# Fitting a nanobody to a bacterial plasmid stabilization protein

How does a binder grip a surface where oily and polar groups sit side by side? This site on a bacterial plasmid stabilization protein is mostly helical, and it mixes phenylalanines and aliphatic side chains with asparagines, a histidine and a glutamate. Covering the first kind releases water, while covering the second costs hydrogen bonds that need replacing.

The target: MNIEFTKRFRKEFHQLANIGNLAVLVNNAIENILTAKTVSEIKNLKKMTGYKDYYRIRVGSYRIGVKIVNSTVIFSVFDHRKDIYKRFP

The starting nanobody: QVQLVESGGGLVQAGGSLRLSCTASGYIISHFVHAWYRQAPGKERELVAAIISNVFPDYADSVKGRFTISRDNTKNTVSLQMDSLKPEDTAVYYCNAILQLPGEPEANDFWGQGTQVTVSS

Predicted starting complex, target first:
Amino acid sequence: MNIEFTKRFRKEFHQLANIGNLAVLVNNAIENILTAKTVSEIKNLKKMTGYKDYYRIRVGSYRIGVKIVNSTVIFSVFDHRKDIYKRFP
Amino acid sequence: QVQLVESGGGLVQAGGSLRLSCTASGYIISHFVHAWYRQAPGKERELVAAIISNVFPDYADSVKGRFTISRDNTKNTVSLQMDSLKPEDTAVYYCNAILQLPGEPEANDFWGQGTQVTVSS
């Protein structure tokens, strides 16, 4: 599947760029999506209750908030698991 | 055994270009975060660029728009294209890889020996 990144996701990840193990976990999530043919093949993915096309991907104690449309996964936010529901969707 | 070997450094005039290459062995490059760091004499080592997969590069503010990091998984190579070079870009440039080995609780850093880049006015 294809991947796009919002300006918000890039900024939030940039603020965390020196977290070595976290960066590796994000790399593995990206590689999984690039090789996935369907949404069901994406590991650690959960749908956001009450929202069409909005999901979260677990990466350690953090979450990637994503929108999935037309075989494209849009990385929209990156935040700690306890904070992501405050800001996404 | 993980090894990183840098190449492509040298002397260049201000406004010129260089392409640094880092060839990796002993691991599959697609499962790693790669970065370029630089260190000028008497200064602390600083991050220049990082790439997560082939699709997510990140840059220091001082090099945005001038430098491009890329990764070629088929050649096991990470590259740094450096355009519009300035004398303040003069430094030793180091290739870095961050890998979490199987069974290891934390990620490990691996470093090349560095390549000198000198930009004259």

All structures and binding effects here are computed estimates that experiments would have to confirm. Numbering runs sequentially along each chain, without an antibody scheme. Residues belong to the binder unless marked as the target's. Each mutant is compared with the baseline, the best design so far.

## CDR1 and neighbouring loops

F32 grazes the target's N27, and Y59 its H14. Is F32W+Y59I likely to strengthen binding? No, it probably weakens it. No reliable pose emerges, and such faint original contacts do not explain why.

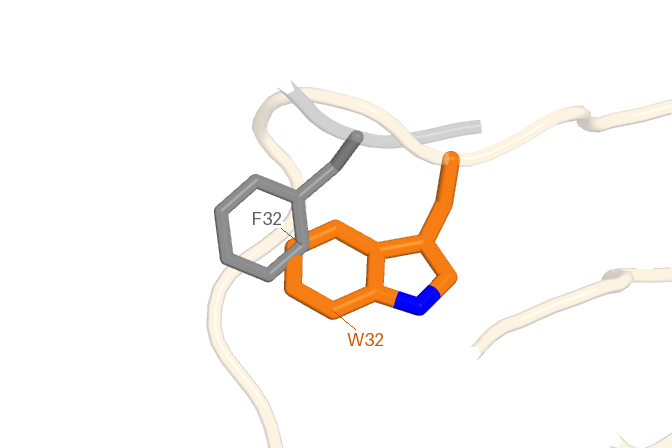
F32W, with the old side chain gray and the new one orange; target residues, blue in these close-ups, are too distant to appear here. Each close-up shows one of several predicted models, with close polar atoms joined by dashes; the text counts only contacts that most of the models share.

S30 brushes the target's N27 and E31, while V33 rests on its A23 and V24. Does S30L+V33I make the binder stickier? No, it is predicted to be less sticky. Its placement becomes uncertain, perhaps because one of the larger side chains crowds the helix.

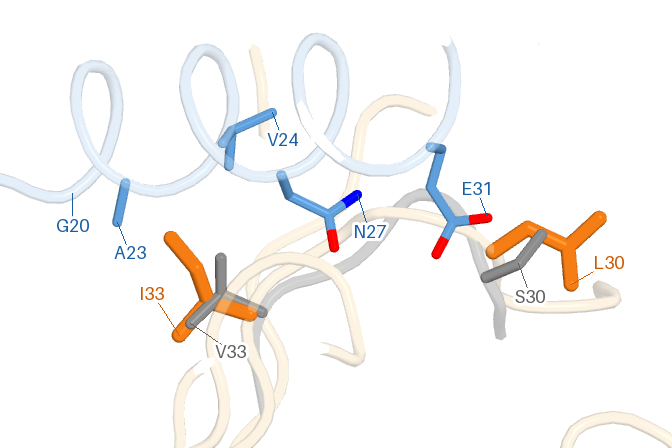
S30L+V33I laid onto the earlier pose, with target G20, A23, V24, N27 and E31.

I98 lies against the target's G20 and V24. Does I98V improve recognition? No, predicted recognition is essentially unaffected. Valine keeps those contacts and adds target I19, while V55 loses target L34. The extra carbon of isoleucine seems dispensable.

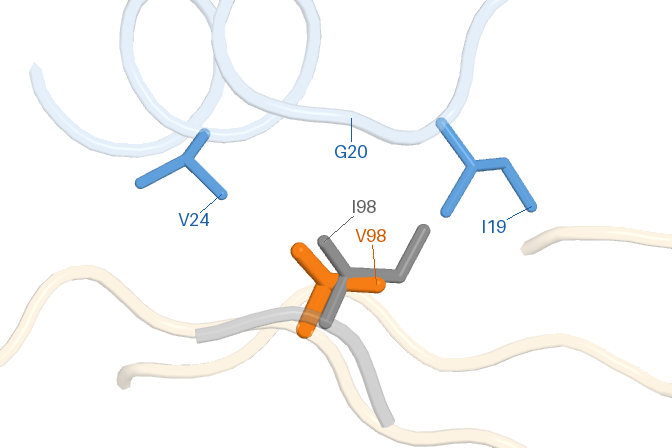
I98V beside target I19, G20 and V24.

D58 lies against the target's H14 and hydrogen-bonds to it, while F32 skims its N27. Is F32L+D58T likely to tighten binding? No, it probably loosens it. The model finds no dependable pose. Losing the carboxylate is a plausible cause, though the swaps cannot be separated.

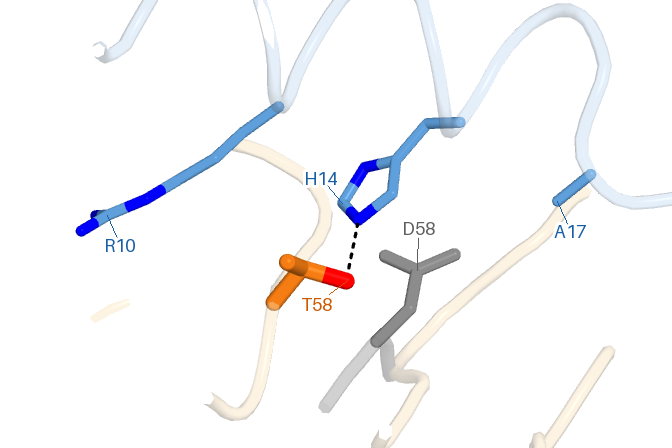
D58T near target R10, H14 and A17.

## CDR2 against the helices

I52 touches the target's F13 and N27, whereas L99 has no steady partner. Does I52L+L99F make the binder stickier? Yes, far stickier by prediction, and this becomes the baseline. L52 keeps the old contacts and adds target V26 and I30, D58 gains target F13, and F99 just reaches target V24. Leucine branches farther from the backbone than isoleucine and may fit this hydrophobic patch better, but neither swap is tested alone.

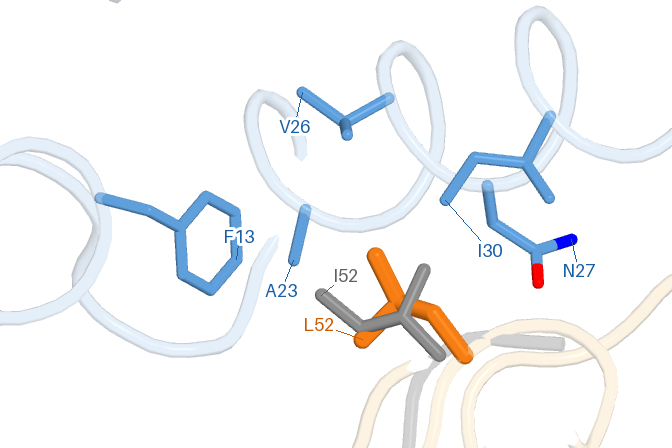
I52L among target F13, A23, V26, N27 and I30.

H31 grazes the target's N27 and N28. D58 contacts its F13 and hydrogen-bonds to its H14. Does H31I+D58I improve recognition? No, predicted recognition worsens sharply, with no trustworthy pose. Isoleucine cannot replace the bond to histidine, which may account for part of the loss.

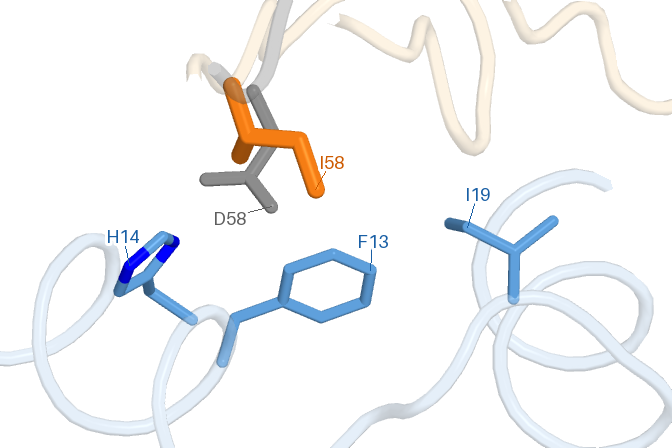
D58I laid onto the earlier pose, with target F13, H14 and I19.

## CDR3 and the CDR1 rim

In this baseline, I98 still meets the target's G20 and V24. Is I98V likely to strengthen binding here? No, it is probably neutral. Valine retains only target V24, while the A107 backbone gains a hydrogen bond to target N21. Either branched side chain appears adequate.

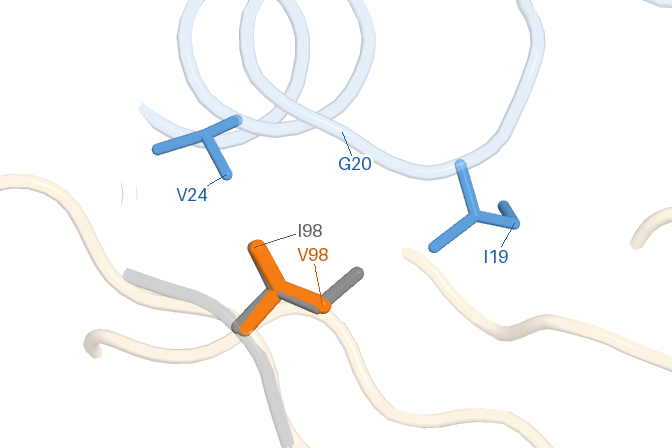
I98V with target I19, G20 and V24.

P105 only brushes the target's N21. Does P105S make the binder stickier? No, it is modelled as about equally sticky. Serine makes the same faint contact, suggesting that the proline ring matters little.

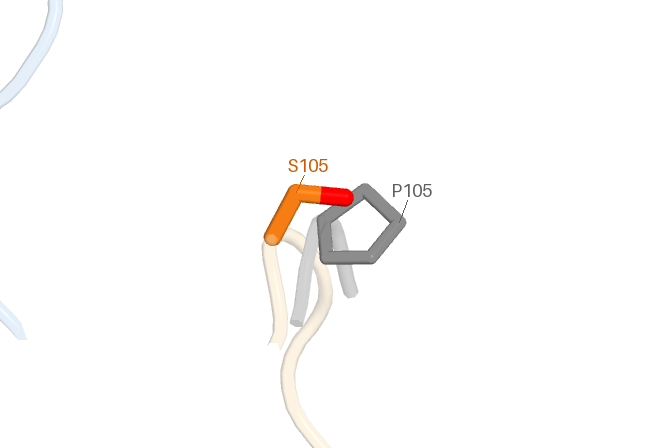
P105S, with no target residue near enough to draw.

D109 makes no lasting contact with the target. Does D109H improve recognition? Yes, predicted recognition improves, and the swap joins the baseline. Histidine lightly touches target I19 and G20, and the A107 backbone bonds to target N21. Removing a negative charge beside this uncharged target loop may help CDR3 settle.

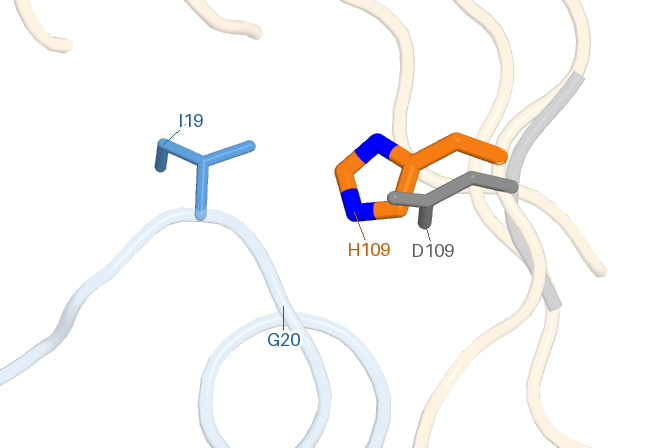
D109H beside target I19 and G20.

H31 skims the target's N27 and N28. Is H31N likely to strengthen binding? No, it is probably neutral. Asparagine skims the same residues, and S30 now leans on target E31. One polar side chain seems as good as the other at this edge.

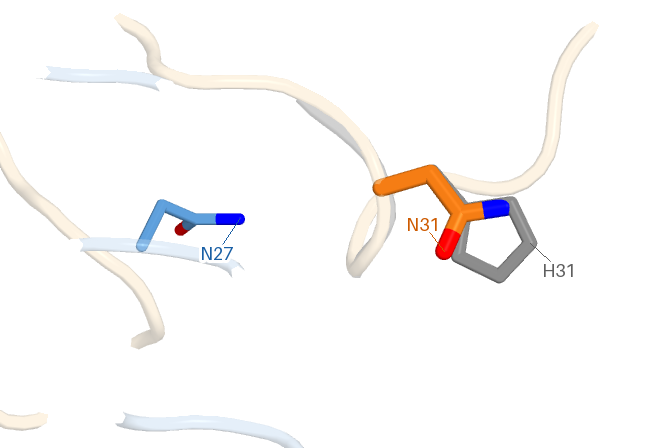
H31N near target N27.

F32 grazes the target's N27, and Q100 rests on its N21. Does F32P+Q100T make the binder stickier? No, predicted stickiness hardly changes. P32 still grazes that asparagine, and T100 brushes target V24. H31 gains hydrogen bonds to target N27 and E31, but V33 loses target A23 and the P105 backbone loses its bond to target N21. The gains and losses may cancel.

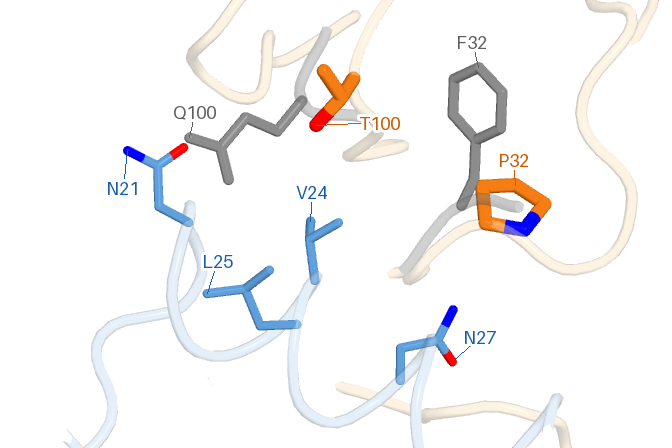
F32P+Q100T with target N21, V24, L25 and N27.

## The hydrophobic face

V33 covers the target's A23, V24 and N27, while V55 meets its F5 and L34. Does V33S+V55F improve recognition? No, computed recognition is far worse, and no pose is convincing. Serine may cover too little, or phenylalanine may be too bulky.

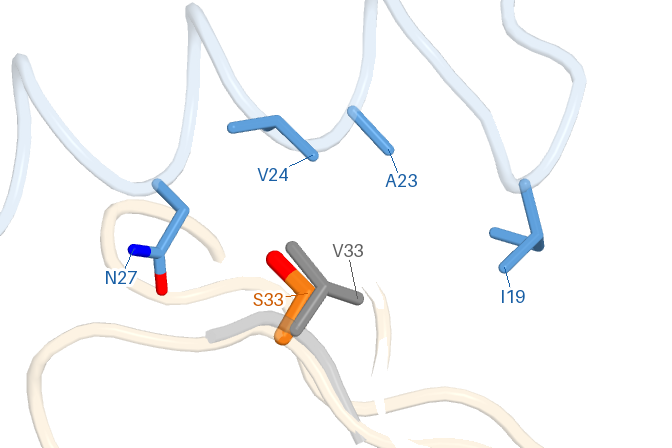
V33S laid onto the earlier pose, with target I19, A23, V24 and N27.

A50 touches the target's I19, and F56 nestles among its F5, F9, R10 and F13. Is A50S+F56P likely to strengthen binding? No, it probably weakens it greatly. The binder's position is unresolved. Proline removes a ring from an aromatic cluster and constrains the backbone, making it the likelier culprit, though serine may contribute.

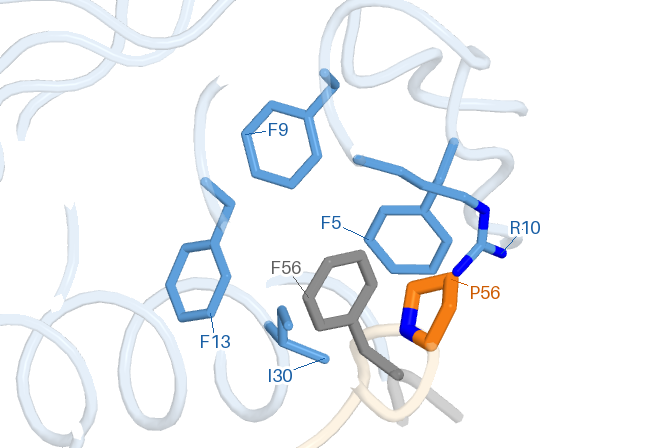
F56P laid onto the earlier pose, with target F5, F9, R10, F13 and I30.

A50 sits on the target's I19, and L52 spans its F13, V26, N27 and I30. Does A50R+L52G make the binder stickier? No, it is predicted to be far less sticky, without a credible pose. Glycine presumably leaves a cavity, while arginine brings bulk and charge to an oily contact.

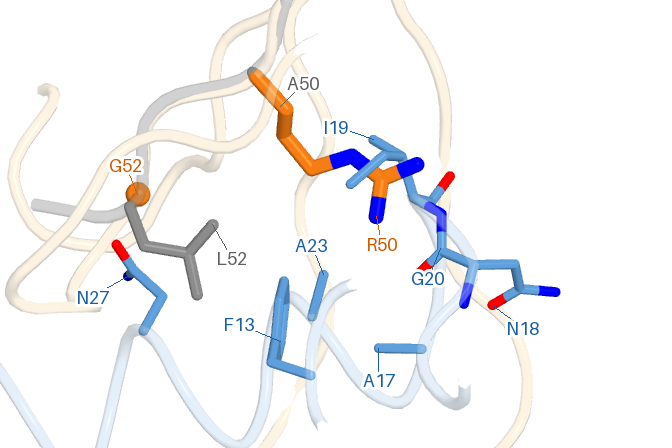
A50R+L52G laid onto the earlier pose, with target F13, A17, N18, I19, G20, A23 and N27.

F56 occupies the target's aromatic cluster, and D58 bonds to its H14. Does F56E+D58S improve recognition? No, predicted recognition falls steeply, and the docking is uncertain. Glutamate might pair with target R10, but burying its charge among phenylalanines would be costly. The loss of aspartate may add to the damage.

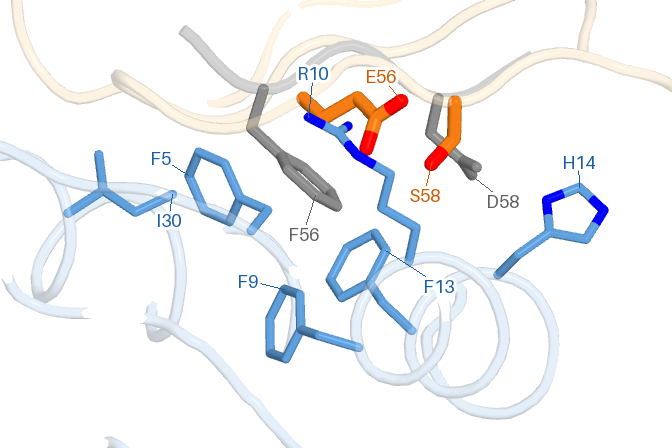
F56E+D58S laid onto the earlier pose, with target F5, F9, R10, F13, H14 and I30.

## Around the target's N21, F13 and H14

A107 lies against the target's G20 and N21, bonding to the latter through its backbone. Is A107Q likely to strengthen binding? No, it probably weakens it. Glutamine hydrogen-bonds to the backbone of both target residues, but the P105 backbone loses its bond to target N21. The longer side chain may disturb the loop's fit.

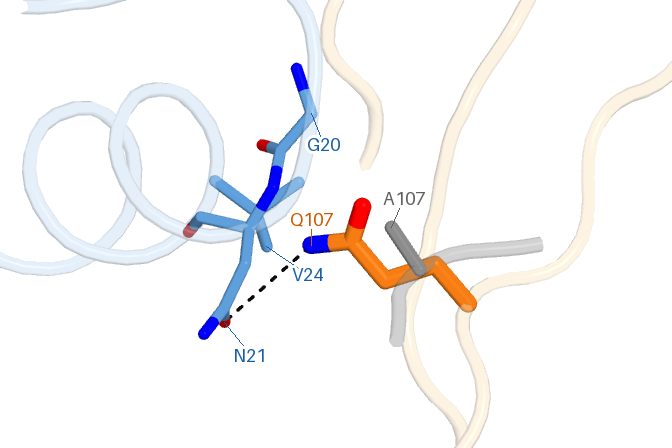
A107Q beside target G20, N21 and V24.

The S30 backbone bonds to the target's N27, and Q100 rests on its N21. Does S30R+Q100S make the binder stickier? Yes, it is predicted to be stickier, and both swaps enter the baseline. R30 keeps the backbone bond and lies against target E31. S100 hydrogen-bonds to target N21, while the P105 and A107 backbones release it. Either a positive charge near glutamate or a well-placed hydroxyl could be responsible.

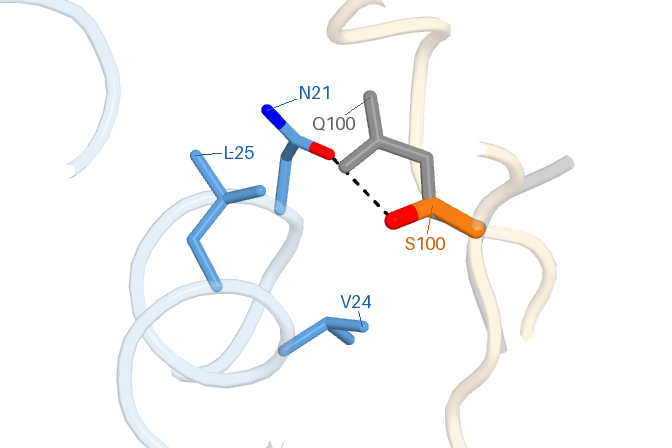
Q100S with target N21, V24 and L25.

F32 skims the target's N27, while L52 fits among its F13, A23, V26, N27 and I30. Does F32Y+L52Y improve recognition? No, modelled recognition is far worse. Y32 reaches target V24 and F56 gains target I30, but Y52 retains only target F13 and I30. L47 and A50 lose target I19, and D58 loses target F13. The large ring at 52 may prop the surfaces apart.

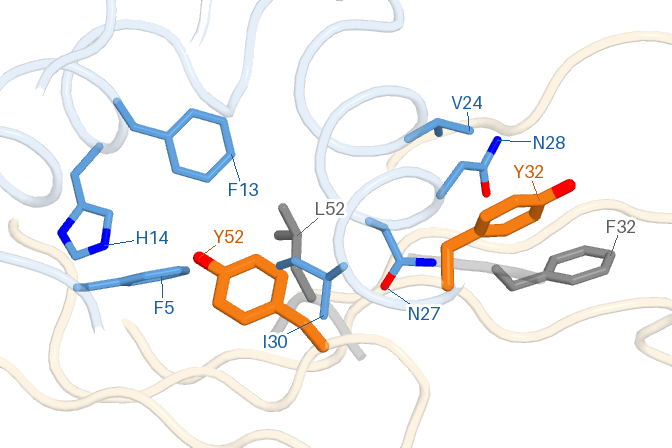
F32Y+L52Y with target F5, F13, H14, V24, N27, N28 and I30.

D58 touches the target's F13 and hydrogen-bonds to its H14. Is D58M likely to strengthen binding? No, it probably weakens it. Methionine keeps target F13 but gives up target H14, as do D61 and the Y59 backbone. This lone swap suggests that aspartate organizes a polar network, consistent with the decline of every other mutant that replaces it.

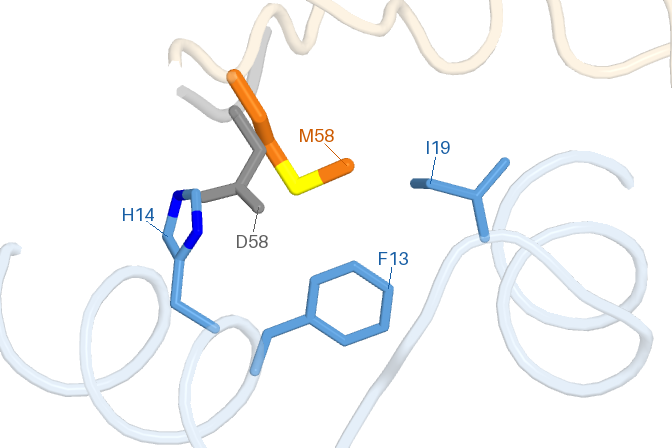
D58M near target F13, H14 and I19.

## What the target asks of a binder

The best design carries S30R+I52L+L99F+Q100S+D109H. It has a confidently modelled interface and is predicted to bind far better than the start.

Its sequence: QVQLVESGGGLVQAGGSLRLSCTASGYIIRHFVHAWYRQAPGKERELVAAILSNVFPDYADSVKGRFTISRDNTKNTVSLQMDSLKPEDTAVYYCNAIFSLPGEPEANHFWGQGTQVTVSS

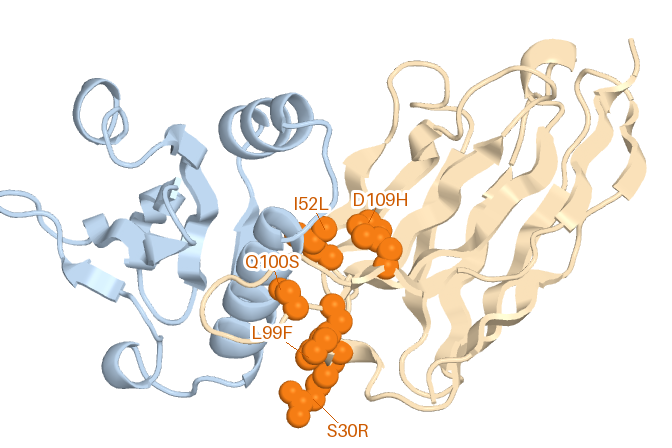
The final complex, with the target pale blue, the binder pale orange and side chains that differ from the start as orange spheres.

The predictions favor a closely fitted hydrophobic centre built on CDR2: leucine at 52 against the target's F13, V26 and I30, phenylalanine at 56 in its aromatic cluster, and compact V33, A50 and V55 nearby. Much of this evidence comes from paired swaps, so individual contributions remain uncertain.

Around that centre, they favor matched polar partners: aspartate at 58 for the target's H14, S53 and R71 for its E31, and R30 together with S100 for its E31 and N21. Along the target's I19 and G20, CDR3 fares well with isoleucine or valine at 98, alanine at 107 and histidine at 109. Positions 31 and 105 tolerate the small polar replacements tried.

The predictions argue against emptying or overfilling position 52, removing the ring at 56, replacing the carboxylate at 58, or lengthening 107 to glutamine, even for new hydrogen bonds.